Side-chain swaps in a minibinder against MnmD

The site on MnmD, a tRNA methyltransferase from a Flavobacteriales bacterium, mixes nonpolar side chains with acids, bases and histidines. A binder must cover the nonpolar surface without burying charges unpaired. We followed an 81-residue helical minibinder through successive mutants, each compared with the best design so far, called the working design. All structures and outcomes came from computation, and none from an assay.

Target sequence: MKKVADQEWRIEPSADGSPTLYSHHFKSHFHSIHGAIQESEHVFIEHCLQRIGHREITLIEIGFGTGLNALLSLIFAMDNGIHTTYHTYEAFPLPEAIYSQLDYCRLLDCEDLKSSFIQMHASSWDAPLTIGDHLTLVKHQEDFLQADFPEGVHGVYFDAFGPGTQPELWNEEMFERLYGVMEKGAVLSTYSSKGDVRRAMQSVGFEVEKVPGPPGKREMLVAFR

Starting binder: MLMELNEESMEYGKILAENGLGFMFKRYAKKFEKAYKRYIENGKTEKDRKQLLRLLELMLRELFFYFGDVDELIEKWEKMQ

Predicted starting complex, target first:
């Protein structure tokens, strides 16, 4: 019997001593677990979710990945008494052998959410998973270029691999599709600060703000409809 | 964690507040306050002490993501005094 996880994904030590994940498909590393936590807090919680200001929020995430952004969004929603309907899009989901080794709940001191985190990965595609009064997760196993996004979106976590790895996602066509489903005043955030990305966002109508990036990056982009 | 304030200490606090470290840091700080009350009320048990140290580690990790290592931060702080 093949171990699909060993052929597509592997866990490696990182420079900061926490594990990291390598994708054989994209020939790229995820951040270390500690670096990933800090980046997601900064890029997606502080500069996207926290800036929205509604009690009922609809989110799109491009790239479910490890599920870290969803976990942090759940914690934020619980702490702030809000509800998020969280649509996430992922073409290459992590297998159980890999996501069962992700120790975010211990590292974040939220072990009571461990079963919820596992359910985020294990739950059925294209069906809602409801976690308390704070998160409704809908996973879509689709190519982002083909995805059919919901209307009335308040926030977008643009968490794909970078333009050098997935250039087909960082263009006007993709941003136009996202713009078209976002509410006025909705927020899109991403870790990239590349000029071509900023210009692509601006060309479709976004008002783009450069903000301080997480450590290791001077700037990142936040786009508003 | 009360520190004597000066211009640089105030600026670091402002940077942390403005850069989003406040969400998880604030959460851990609230947990720390509750854990400290339990520690005192329960007679300073080792179990409660370990929880306090763990929460302190989490809070420091949030801070040190932007500042490098502990020694560098301590040296910078001491020079501001």
């Amino acid at each position: 019997m093949k171990k699909v996880a060993d052929q597509e994904w592997r866990i490696e030590p990182s420079a900061d001593g926490s594990p990291t994940l390598y994708s054989h498909h994209f020939k790229s590393h995820f951040h270390s677990i500690h670096g990933a936590i800090q980046e997601s807090e900064h890029v997606f919680i502080e500069h996207c979710l926290q800036r929205i200001g509604h009690r009922e929020i609809t989110l799109i995430e491009i790239g479910f990945g490890t599920g870290l952004n969803a976990l942090l969004s759940l914690i934020f929603a619980m702490d702030n008494g809000i509800h998020t309907t969280y649509h996430t899009y992922e073409a290459f989901p992590l297998p159980e052998a890999i996501y069962s080794q992700l120790d975010y709940c211990r590292l974040l001191d939220c072990e009571d959410l461990k079963s919820s985190f596992i359910q985020m990965h294990a739950s059925s595609w294209d069906a809602p998973l409801t976690i308390g009064d704070h998160l409704t997760l809908v996973k879509h196993q689709e190519d982002f270029l083909q995805a059919d996004f919901p209307e009335g979106v308040h926030g977008v976590y643009f968490d794909a691999f970078g333009p050098g790895t997935q250039p087909e996602l960082w263009n006007e066509e993709m941003f136009e599709r996202l713009y078209g489903v976002m509410e006025k005043g909705a927020v899109l955030s991403t870790y990239s600060s590349k000029g071509d990305v900023r210009r692509a966002m601006q060309s479709v109508g976004f008002e783009v703000e450069k903000v301080p990036g997480p450590p290791g990056k001077r700037e990142m982009l936040v786009a508003f409809r | 964690m009360l520190m004597e304030l000066n211009e640089e200490s105030m600026e670091y606090g402002k940077i942390l507040a403005e850069n989003g470290l406040g969400f998880m840091f604030k959460r851990y700080a609230k947990k720390f306050e509750k854990a400290y009350k339990r520690y005192i009320e329960n007679g300073k048990t080792e179990k409660d002490r370990k929880q306090l140290l763990r929460l302190l580690e989490l809070m420091l990790r949030e801070l040190f993501f932007y500042f490098g290592d502990v020694d560098e931060l301590i040296e910078k702080w001491e020079k501001m005094q």

Mutant 1. G20->Y, M24->Y and R54->E changed a free loop glycine, a methionine against target E41, and an arginine bonded to target D109 and the R106 backbone. Due to these swaps, the predicted interaction was undermined. No reliable pose emerged. Placing an acid beside target D109 may have contributed.

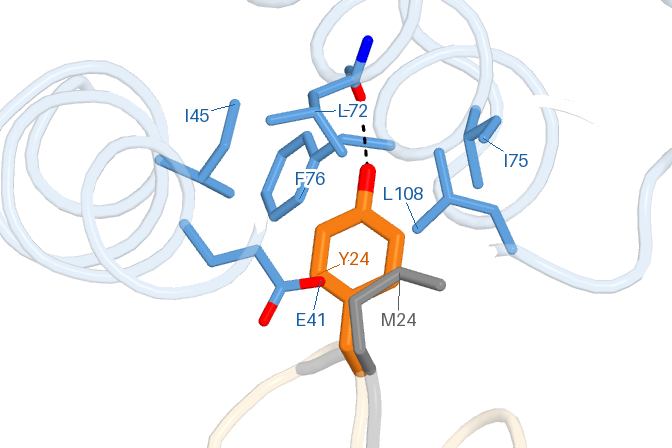
M24->Y near target E41, I45 and L72, with the old side chain gray, the new one orange and target residues blue. These views use one predicted model apiece and draw its polar contacts as dashes; some don't hold up in repeat predictions, and the text doesn't count them.

Mutant 2. R61->A, F65->I and Y66->A replaced residues lying against target H34, Q38 with P215, and P215, respectively. One would expect this mutant to bind more weakly than the working design. Neither alanine reached the target and I65 kept only Q38, suggesting that the third helix needed its bulk.

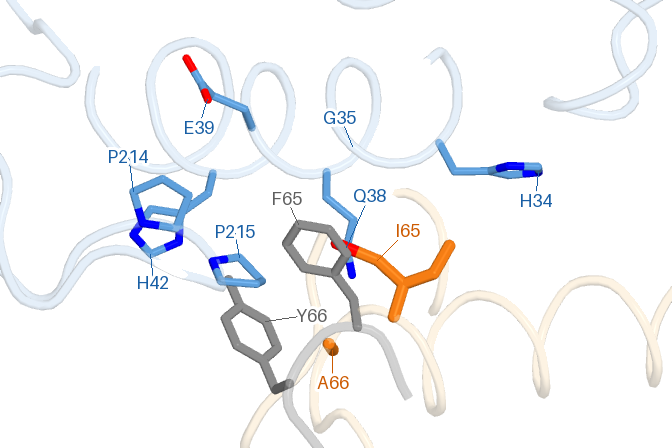
F65->I and Y66->A near target Q38, H42 and P215.

Mutant 3. R27->Q, Y28->V and E62->Q altered a salt bridge to target D79, contacts with target L108, and a hydrogen bond to target Q38, respectively. Predicted binding afterward was greatly reduced. The complex could not be modelled with confidence, perhaps because several polar anchors changed together.

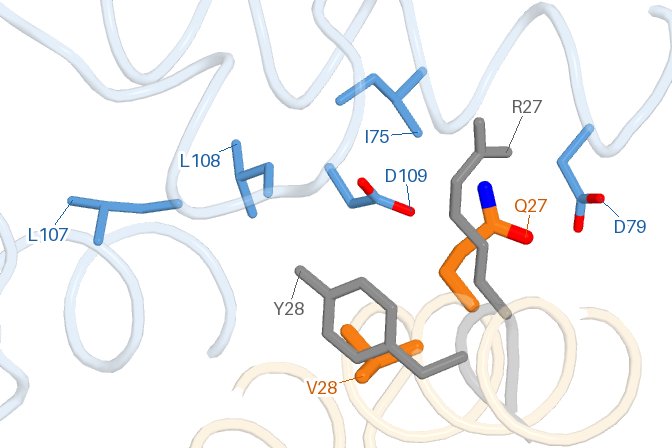
R27->Q and Y28->V near target I75, D79 and L108.

Mutant 4. E62->T alone replaced the glutamate that hydrogen-bonded to target Q38 while sitting near the like charge of target E41. Due to this swap, the modelled interaction weakened. T62 only grazed Q38, so in this setting the lost bond apparently outweighed any relief from repulsion.

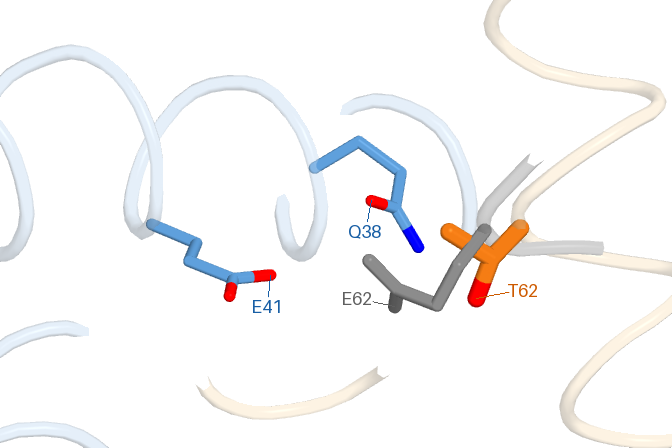
E62->T near target Q38 and E41.

Mutant 5. M24->F alone replaced the methionine resting on target E41. One would expect tighter binding than for the working design, and the swap was carried forward. F24 kept that contact and also reached target I45, L72 and I75. Its ring probably covered this nonpolar patch more fully.

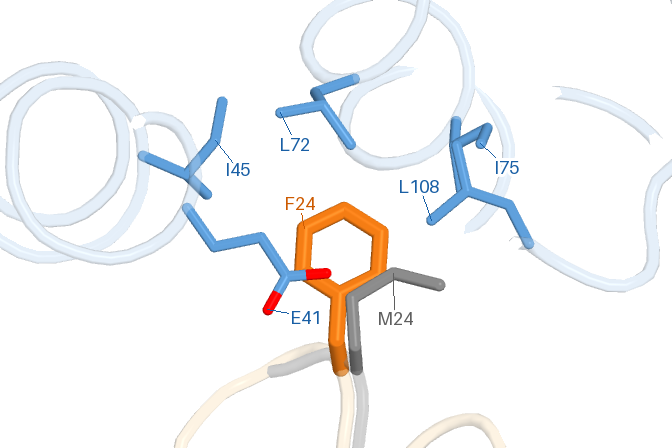
M24->F near target E41, I45, L72 and I75.

Mutant 6. E8->Y changed a residue outside the interface, F24->M took the ring off that patch, and R54->K replaced the arginine bonded to the target R106 backbone. Predicted binding was greatly improved, and this became the working design. M24 contacted only target E41, while K54 kept the backbone bond and formed a salt bridge with target D109. The pose shifted, bringing binder loop residues 20 to 22 onto target E46 and Q50. This rearrangement may explain the gain, but no single swap could be credited.

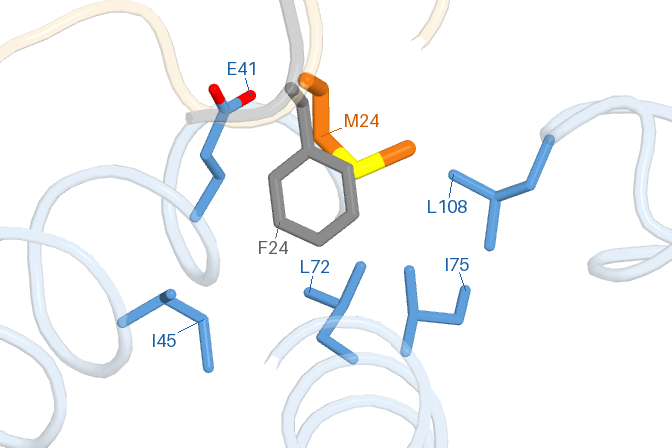
F24->M near target E41, I45, L72 and I75.

Mutant 7. K31->M, E62->Y and F65->R replaced a lysine paired with target D109, the acid near target E41, and a ring against target Q38, E39, H42 and P214. Due to these swaps, the predicted interaction was severely undermined. The binder's placement became uncertain, plausibly through losing both a salt bridge and broad aromatic packing.

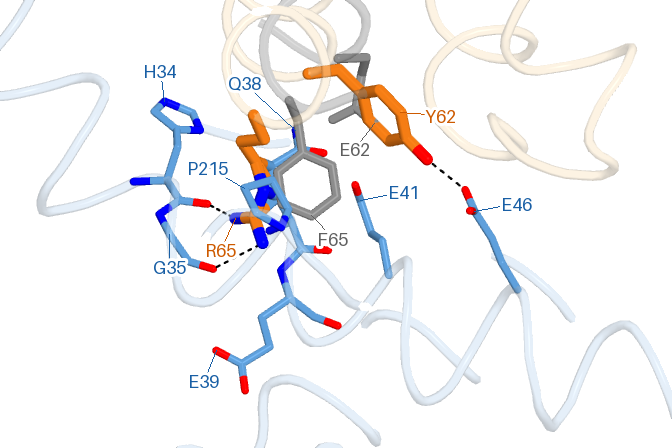
F65->R and E62->Y near target Q38, E39 and E41.

Mutant 8. R27->Q, K31->H and F65->N changed the partners of target D79 and D109 and the ring beside target H42. One would expect far weaker binding. No dependable pose was found. Glutamine and mostly neutral histidine would be poor substitutes for two cations facing aspartates.

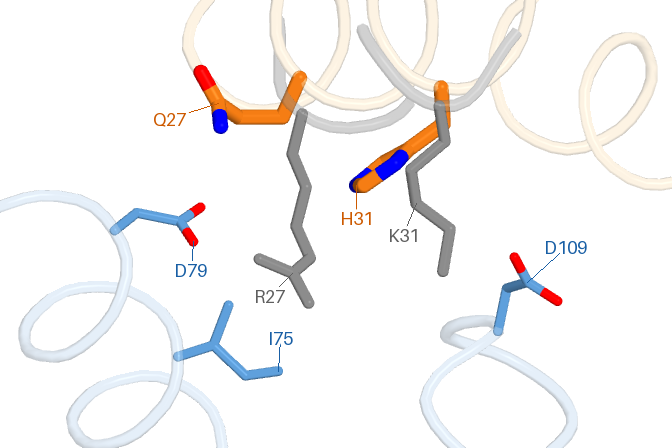
K31->H and R27->Q, overlaid on the earlier pose, near target D79 and D109.

Mutant 9. K34->E, Q51->E and R61->Y replaced a noncontacting lysine, a glutamine hydrogen-bonded to target D109, and an arginine against target H34 and Q38. Predicted binding fell sharply. E51 lost D109, likely through repulsion, and Y61 kept only a backbone bond to Q38. The pose shifted and the binder loop left target E46 and Q50.

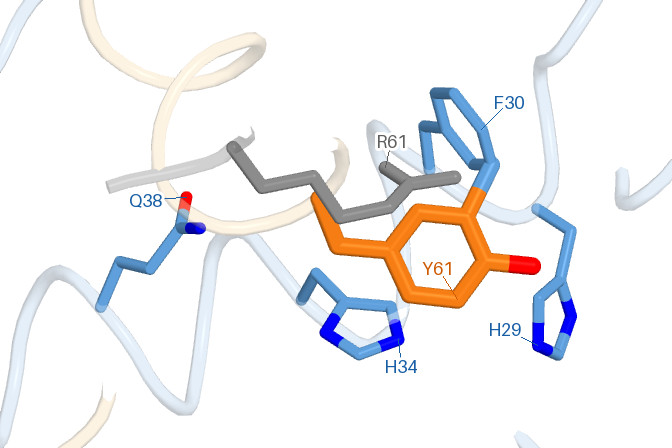
R61->Y near target H34 and Q38.

Mutant 10. L21->F, K31->R and L58->E altered a contact with target E46, a salt bridge to target D109, and a leucine brushing target L107 and D109. Due to these swaps, the modelled interaction was badly weakened. No trustworthy pose remained. R31 preserved the charge, but E58 may have put an unwelcome acid near D109.

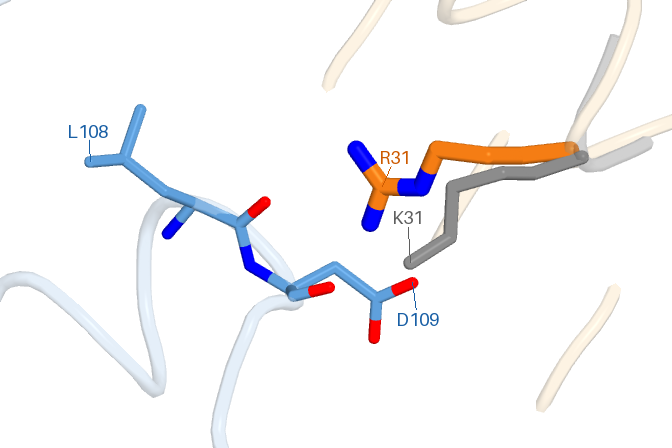
K31->R, overlaid on the earlier pose, near target L108 and D109.

Mutant 11. F23->D, K54->N and E62->H replaced a ring against target I45, I75, F76 and D79, a lysine paired with target D109, and the acid near target E41. One would expect much weaker binding. The binding mode was unresolved. Aspartate would suit that nonpolar, partly acidic surface poorly, and asparagine could not form the salt bridge.

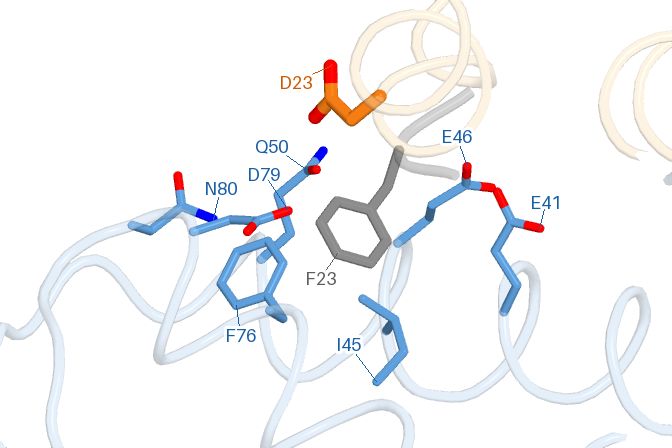
F23->D, overlaid on the earlier pose, near target I45, F76 and D79.

Mutant 12. S9->M, M24->F and E62->T changed a noncontacting serine, the methionine on target E41, and the neighboring acid, which no longer bonded to target Q38. Predicted binding improved, and this became the working design. M9 made no steady contact, F24 regained target I45, L72 and I75, and T62 skimmed Q38. In a shifted pose, binder R61 and F64 met target F26, and binder F65 met target F30. E62->T may have cost less than in mutant 4 because the hydrogen bond was already gone.

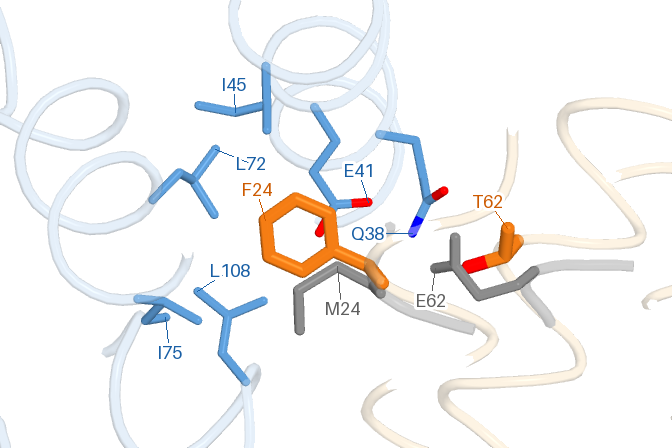
M24->F and E62->T near target Q38, E41, I45 and L72.

Mutant 13. F23->L, Y28->Q and R61->Y replaced residues lying against target F76 and D79, brushing target E41 and L108, and contacting target F26 and H34, respectively. Due to these swaps, the predicted interaction was undermined. L23 kept F76 but lost D79, and Q28 grazed L108. Y61 lost a bond to the F26 backbone but gained target H29 and F30. The contacts did not clearly explain the decline.

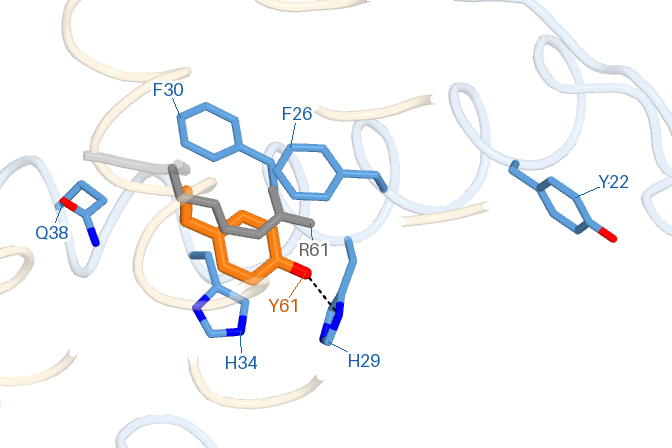
R61->Y near target F26, H29, F30 and H34.

Mutant 14. R61->H, F64->A and W77->L changed three residues touching target F26, the last only lightly; F64 also covered target K27 and F30. One would expect weaker binding. The pose shifted, H61 held only target H34, and A64 and L77 made no steady contact. Uncovering the target's aromatic patch was the likely cost.

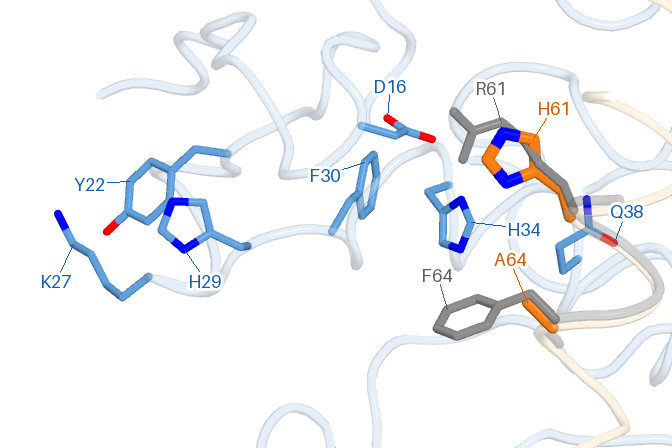
R61->H and F64->A near target K27, F30 and H34.

Mutant 15. Y28->F, F65->L and Y66->I replaced a tyrosine at the edge of target L108 and two rings against target H42 and P214. Predicted binding was greatly reduced. The binder could not be placed reliably. The aliphatic side chains probably covered less surface, and isoleucine could not reproduce the hydrogen bond from Y66 to H42.

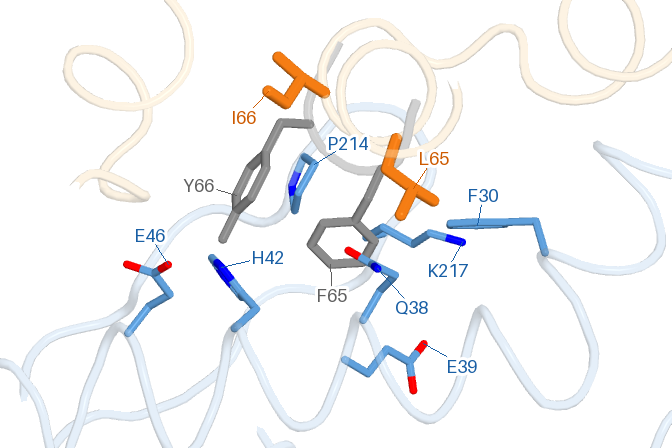
F65->L and Y66->I, overlaid on the earlier pose, near target F30, H42 and P214.

Mutant 16. Y28->R, L58->W and I74->T changed two residues touching target L108 and one against target F26. Due to these swaps, the modelled interaction was strongly undermined. R28 paired with target E41 and W58 reached target H34, I37 and L107, but T74 hardly met F26. The bulky tryptophan may have displaced the binder, since its L21, F24 and F64 all lost contacts.

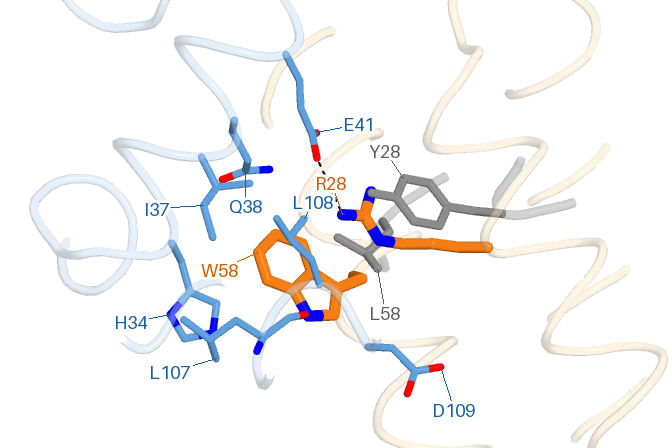
L58->W and Y28->R near target H34, I37, E41 and L107.

Mutant 17. F24->L, F65->L and E78->N replaced the ring on the target I45 patch, the ring spanning target F30, H42 and P214, and a glutamate against target S23. One would expect far weaker binding. L24 lost I45 and I75, L65 touched only target Q38 and P215, and N78 lost contact as the pose shifted. Leucine apparently could not match the reach of the rings.

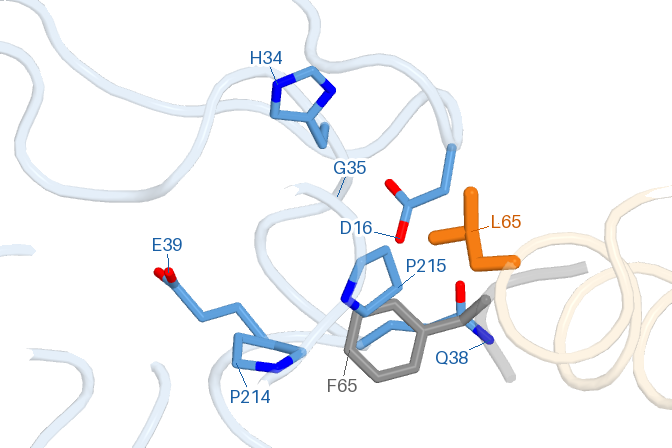
F65->L near target Q38, P214 and P215.

The best design was mutant 12, which carried E8->Y, S9->M, M24->F, R54->K and E62->T. It had a confidently modelled interface and was predicted to bind far better than the starting binder.

Final binder: MLMELNEYMMEYGKILAENGLGFFFKRYAKKFEKAYKRYIENGKTEKDRKQLLKLLELMLRTLFFYFGDVDELIEKWEKMQ

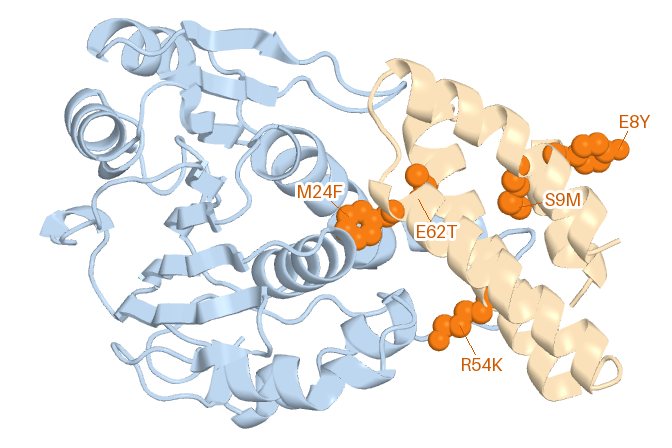
The final complex, with the target pale blue, the binder pale orange and side chains differing from the start as orange spheres.

The predictions favored aromatic cover for the target's nonpolar surfaces: binder F23 on target F76, F24 on I45, L72 and I75, F64 on F26 and F30, and F65 and Y66 around H42 and P214. Only M24->F was isolated as a gain, and methionine also served there in one pose. They favored cations facing the target's aspartates, with binder R27 at D79 and K31 and K54 at D109, supported by neutral Q51. Binder R61 on target F26 and H34, and the loop against target E46 and Q50, completed the interface.

The predictions disfavored acids at binder positions 23, 51, 54 and 58, loss of those cations, and smaller side chains at 64 to 66, although these changes were only tested in combinations. Threonine at 62 depended on context, and extra contacts, as with W58, did not ensure better predicted binding.